A phenylalanine on a β-strand of fibrillarin, the rRNA 2'-O-methyltransferase, sat in the middle of this binding site, with a helix to one side and a loop carrying acidic residues to the other.

Target sequence: MPPGSKVLYLGAASGTTVSHVSDIVGPEGLVYAVEFSHRPGRELINVAKKRTNIIPIIEDARHPHKYRMLIGMVDTIFADVAQPDQGRIVALNAQHFLKNGGHFVISIKASCIDSTAQPEAVFAAEVKKMQADKLKPQEQITLEPYERDHAVVVGVYRPLPKST

Starting design, an 89-residue helical minibinder: SKIFEKLLKRAEKFEKKHSKKMNKIAKKAFKLLIKALKRMENSDSSIAYILMIYILLRMLEKHKKHKGHHKVIKFIKEILEELVEALNQ

The predicted pose of the binder on its target:
Amino acid sequence: MPPGSKVLYLGAASGTTVSHVSDIVGPEGLVYAVEFSHRPGRELINVAKKRTNIIPIIEDARHPHKYRMLIGMVDTIFADVAQPDQGRIVALNAQHFLKNGGHFVISIKASCIDSTAQPEAVFAAEVKKMQADKLKPQEQITLEPYERDHAVVVGVYRPLPKST
Amino acid sequence: SKIFEKLLKRAEKFEKKHSKKMNKIAKKAFKLLIKALKRMENSDSSIAYILMIYILLRMLEKHKKHKGHHKVIKFIKEILEELVEALNQ
């Protein structure tokens, strides 16, 4: 049986996209939705009341140790954190919760990271940082010229080196 | 793996049939859809790539719609629905 998939969702905001992720993983899956801000967090809690496979966590994703007792290992991290240090936040949460060989989906808004650089350069720098943290990119989604400021990177997490 | 192969064949057929009417962005979006389906066919994990397809759909929906976009958006929605149904059987 593929057990219900478990997703750690960083930057859940008001829960609109979390609701769609909840539908995708289905009633036997789980979405751990992390949101730090109180106002979007209240809306997220209301969404979770209607969807039993969403577990809202109103905590700072920069400090995963504060909620590690609430979460088991997850299969996927989805990150949509509009902060310059999103890459570090994802790496920290992956170290705590993402299984070896698990996947990540990271939404990158270039202007949130560095509004003075070309978006393509920002994306490349973020991908390089991810690789240093064992987050190996597999696909990158951009829709130029419609969406120059936004990219999504999908890949695999492999923190364990191969044995020799 | 049979469902991913079936959906991939449908996507390739759709692309061949409609490629002349697709603008540059719709063609790129369709290439990304095909990449996601191929990843799922060759992987033990499908959720990340289903999320990839979902995000692709949302990005297309944010921008101005032409007839080429409308058909591509509709097709991607259909593929996504079938993937979710297959996952939850």

The binder's third helix lay across that residue, target Phe78, and its hydrophobic neighbours, while the second helix followed target Gln138 to Tyr146. All structures and binding effects here were computed, not measured, and may be mistaken. Each round mutated the incumbent, meaning the best design so far.

### Round 1: Position 48

Ala48Gln was predicted to be strongly deleterious. In helix 3, alanine had rested against target His103; glutamine hydrogen-bonded to it and reached target Val154. However, binder Lys28 and Arg39 lost contacts with target Glu144 and Gln138, respectively, suggesting that the extra bulk shifted the binder.

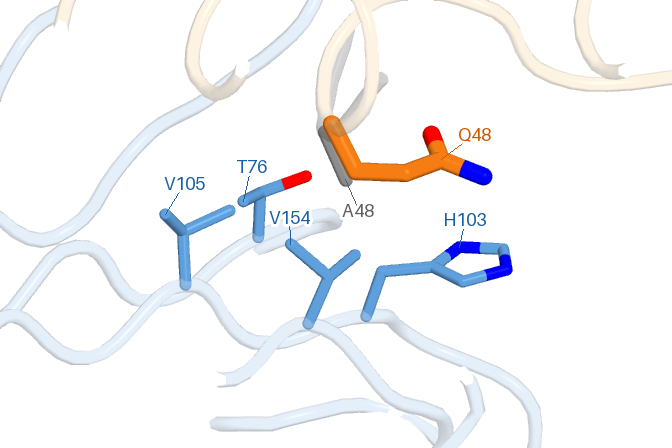
Ala48Gln, with the old side chain gray, the new one orange, and target residues including His103 and Val154 blue. These views use one predicted model apiece and draw its polar contacts as dashes; the text counts only contacts that most of the models share.

### Round 2: Positions 25 and 52

Ile25Thr/Met52Gln reduced predicted binding. Threonine, in helix 2, exchanged target Pro145 for Leu143 and a hydrogen bond to the Glu144 backbone. Glutamine, in helix 3, lost target Glu139 and placed an amide against nonpolar Ile141 and Val154. Either increase in polarity could have been responsible.

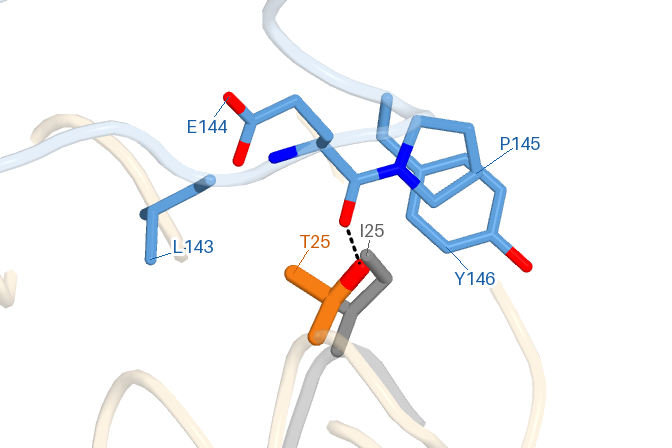
Ile25Thr beside target Leu143 through Tyr146.

### Round 3: Positions 54 and 63

With Tyr54Asn/His63Asn, computed binding went down. The shorter helix 3 side chains lost, respectively, packing with target His20 and a hydrogen bond to the target Tyr146 backbone. The salt bridge from binder Lys62 to target Glu147 also disappeared, so the cost may have been spread out.

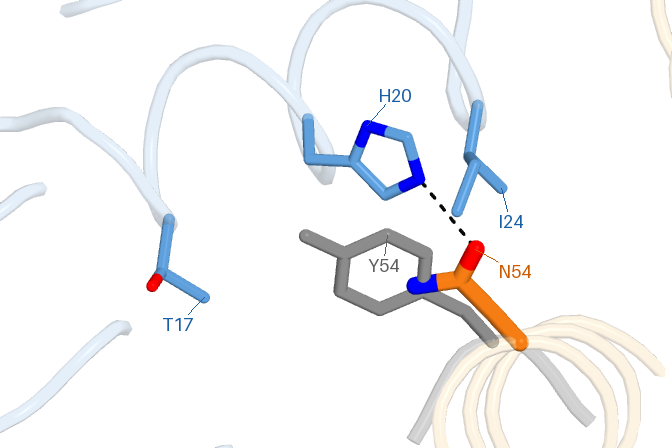
Tyr54Asn facing target Thr17, His20 and Ile24.

### Round 4: Position 51

Leu51Met was predicted to impair binding. This helix 3 leucine had fitted among target Val21, Phe78 and Val105, and methionine no longer touched Val105. Since both are hydrophobic, leucine's branched shape probably suited the hollow better.

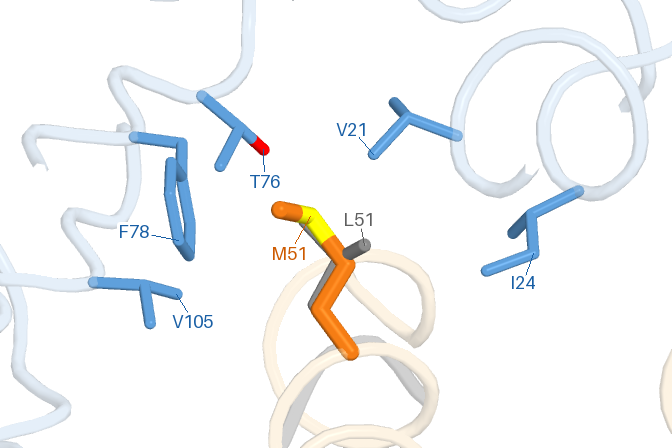
Leu51Met among target Val21, Phe78 and Val105.

### Round 5: Position 55

Ile55Met was predicted to improve binding and was carried forward. Both side chains met target Phe78 and Val152, but nearby binder residues gained partners: Leu56 reached target Ile141, Arg58 hydrogen-bonded to target Thr17, and Met59 touched target His150. Flexible methionine may have let helix 3 settle more closely than β-branched isoleucine did.

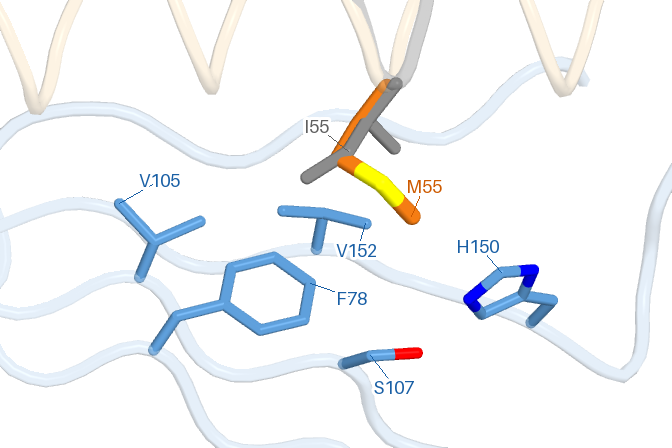
Ile55Met near target Phe78, His150 and Val152.

### Round 6: Position 54

Tyr54Asp was predicted to be neutral, so the incumbent stayed. Tyrosine had covered target Thr17, His20 and Ile24, whereas aspartate touched only Ile24. The ring's additional contacts apparently contributed little.

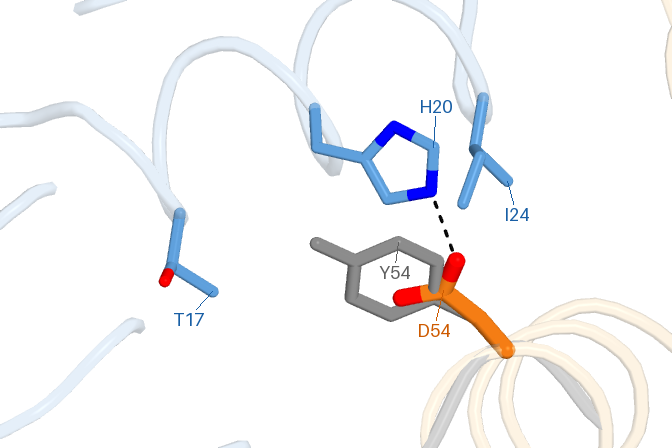
Tyr54Asp beside target Thr17, His20 and Ile24.

### Round 7: Position 54 again

Tyr54Leu left predicted binding essentially unchanged and was not kept. Leucine likewise retained only target Ile24. Tolerance of both charged and greasy replacements hinted that the loss in round 3 owed more to His63Asn, although that mutation was never tested alone.

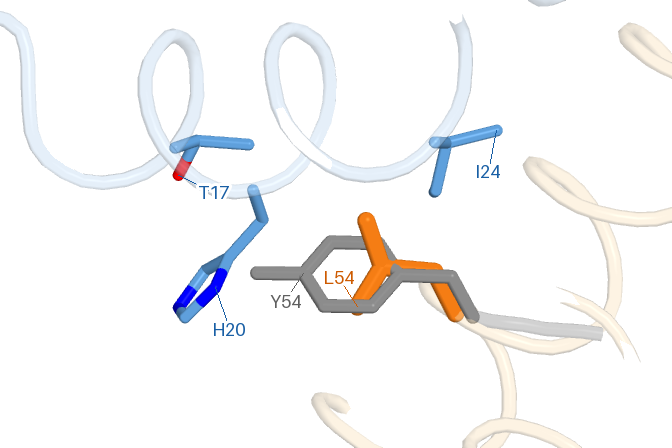
Tyr54Leu opposite target Thr17, His20 and Ile24.

### Round 8: Positions 30 and 87

Phe30Met/Leu87His was predicted to stabilize the complex, and both mutations joined the incumbent. In helix 4, leucine had only grazed target Ile24; histidine lay against target Val25 and hydrogen-bonded to its backbone, which a leucine side chain cannot do. Position 30, in helix 2, made no lasting target contact either way. The new bond was a plausible cause, but an effect of Met30 on the binder's fold could not be excluded.

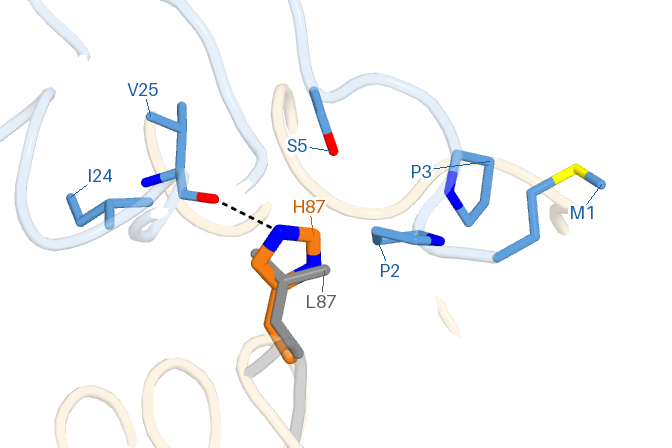
Leu87His near target Ser5, Ile24 and Val25.

### Round 9: Positions 32 and 56

Predicted binding was reduced by Leu32Val/Leu56Phe. Both positions still touched target Ile141, and phenylalanine kept target Leu143. Farther along helix 3, binder Lys62 lost its salt bridge and His63 its backbone hydrogen bond, as though the ring had nudged the helix away from the target loop.

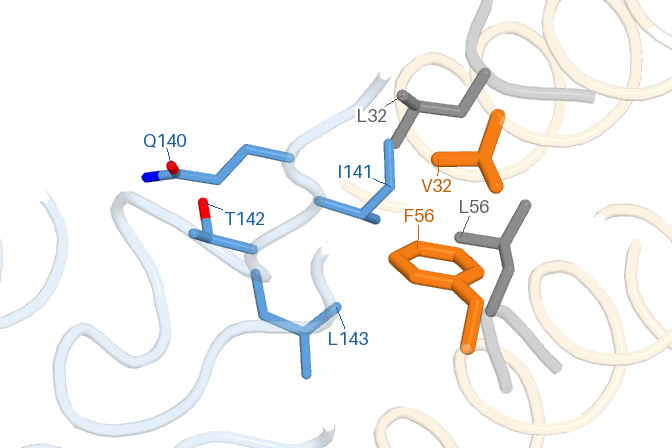
Leu32Val/Leu56Phe along target Gln140 through Leu143.

### Round 10: Positions 32 and 47

Leu32Lys/Ile47Lys sent computed binding sharply down. Lys32 added a hydrogen bond to the target Gln140 backbone. Lys47, replacing an isoleucine on target Gly4 and Val25, bonded to target Ser5 and paired with Asp75. These gains may not have repaid the cost of putting charges against nonpolar surfaces, and binder Tyr49 also lost hold of target His103.

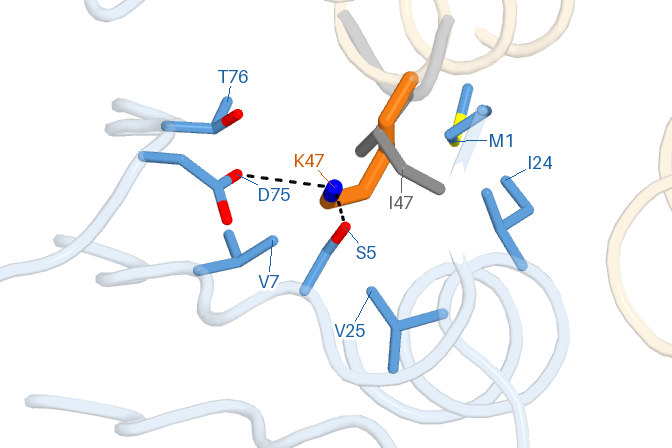
Ile47Lys among target Ser5, Val7, Val25 and Asp75.

### Round 11: Positions 52 and 88

Met52Gln/Asn88Asp was predicted to destabilize the complex greatly. Glutamine again lost target Glu139. In helix 4, asparagine had hydrogen-bonded to the target Asp23 backbone, while aspartate only skimmed that region. It lacks the amide donor and may also have been repelled by Asp23, but the two mutations' effects could not be separated.

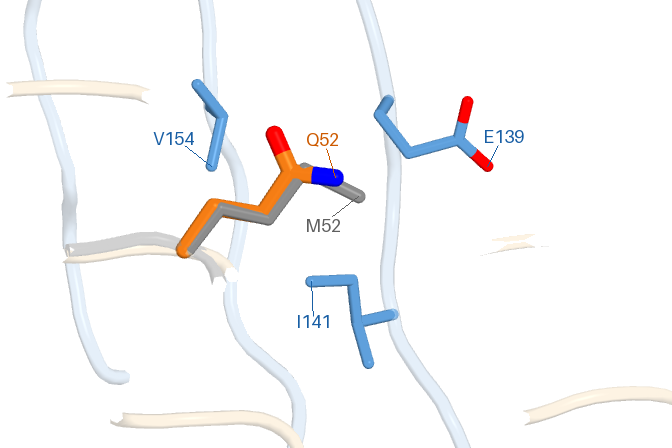
Met52Gln against target Glu139, Ile141 and Val154.

### Round 12: Positions 25 and 84

Ile25Val/Val84Ile was predicted to be neutral, and the incumbent remained. Binder position 25 kept target Leu143 and Tyr146, and position 84, in helix 4, kept target Ile24. Such small size changes seemed tolerable when hydrophobic character was preserved.

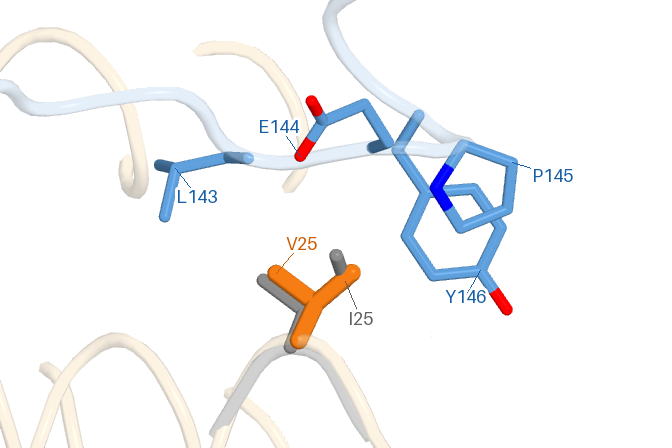
Ile25Val next to target Leu143 through Tyr146.

### Round 13: Positions 51 and 52

Leu51Phe/Met52Ser was predicted to be deleterious. Phenylalanine kept leucine's partners and added target Val7, Ile24, Val25 and Thr76, but serine scarcely reached target Ile141 and Val154. A gap at position 52, crowding at 51, or both could have outweighed the wider contact.

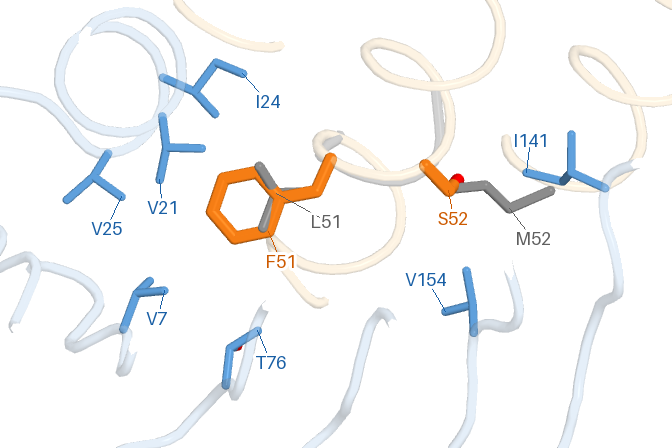
Leu51Phe/Met52Ser with target Val21, Thr76, Ile141 and Val154.

### Round 14: Positions 55 and 63

Computed binding went down steeply with Met55Asp/His63Tyr. Tyrosine preserved histidine's hydrogen bonds to target Tyr146 and Glu147. Aspartate remained against target Phe78 and Val152, where stripping water from a charge would be costly. That made it the likelier cause, though it was not isolated.

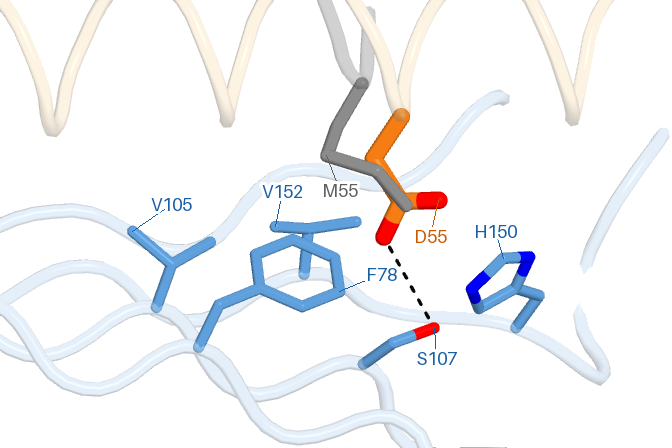
Met55Asp facing target Phe78, Val105 and Val152.

### Round 15: Position 49

Tyr49Leu was predicted to impair binding severely. This helix 3 tyrosine had hydrogen-bonded to target His103 and Gln138 while leaning on His103 and Val154. Leucine, shorter and without a hydroxyl, held no persistent contact, which pointed to tyrosine as an anchor.

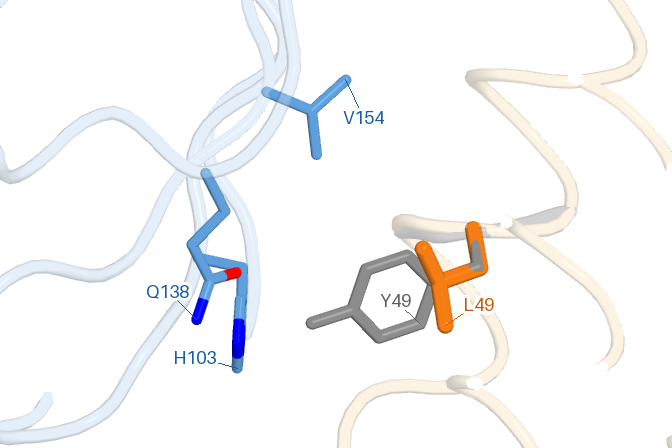
Tyr49Leu near target His103, Gln138 and Val154.

### Round 16: Position 56

Leu56Phe alone greatly reduced predicted binding. The ring kept target Ile141 and Leu143, but binder Tyr49 and His63 lost their hydrogen bonds to target His103 and Tyr146, respectively, again suggesting crowding. The smaller Val32 might have made room in round 9, though the contacts did not explain that milder loss.

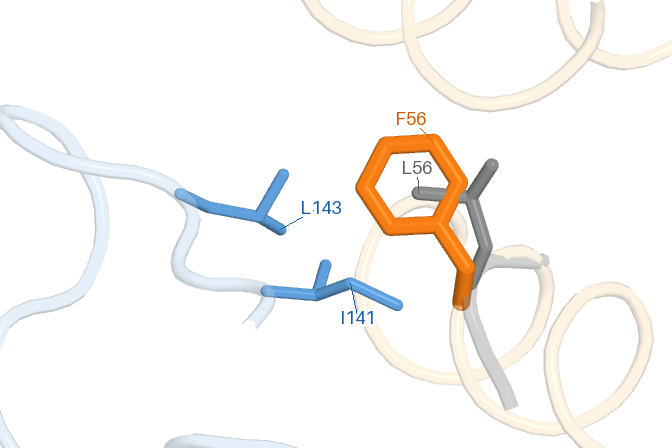
Leu56Phe against target Ile141 and Leu143.

### Round 17: Positions 32 and 48

Leu32Ser/Ala48Glu was predicted to destabilize the complex. Serine still touched target Ile141, and glutamate, like glutamine earlier, bonded to target His103 and reached Val154. Meanwhile, binder Tyr49 lost its bond to His103, perhaps through competition, and binder Lys28 lost its bonds to target Thr142.

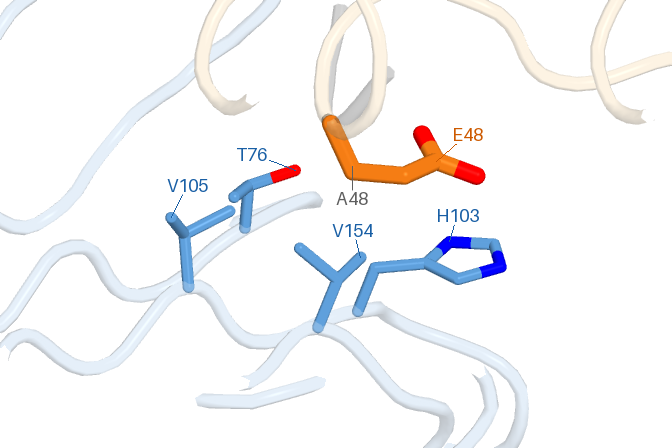
Ala48Glu beside target His103, Val105 and Val154.

### The resulting design

The overall best was the round 8 design, carrying Phe30Met/Ile55Met/Leu87His. Its predicted binding was greatly improved over the start, and its interface was modelled with confidence.

Final sequence: SKIFEKLLKRAEKFEKKHSKKMNKIAKKAMKLLIKALKRMENSDSSIAYILMIYMLLRMLEKHKKHKGHHKVIKFIKEILEELVEAHNQ

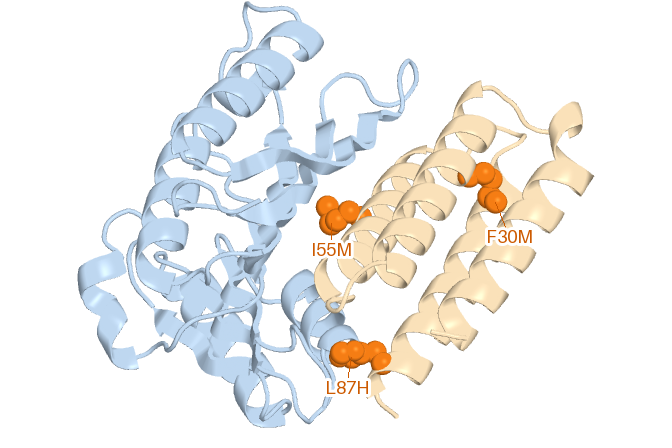
The final complex, with the target pale blue, the binder pale orange, and Phe30Met/Ile55Met/Leu87His as orange spheres.

### What this target wants

The predictions favored a closely fitted hydrophobic face on binder helix 3: Leu51 and Met55 around target Phe78, with Met52 and Leu56 over target Ile141. Beside these, they favored a small Ala48 and an aromatic, hydrogen-bonding Tyr49 at target His103. At the edges, the best design bonded to the target backbone through His63, His87 and Asn88, although these were only tested in pairs with other mutations. Binder position 54 was permissive, and positions 25 and 84 accepted conservative swaps together.

The predictions argued against larger residues at binder positions 48 and 56 and against replacing Tyr49 or Leu51. Less directly, they disfavored polar or charged side chains at positions 32, 47, 52 and 55, even when those formed new hydrogen bonds or a salt bridge.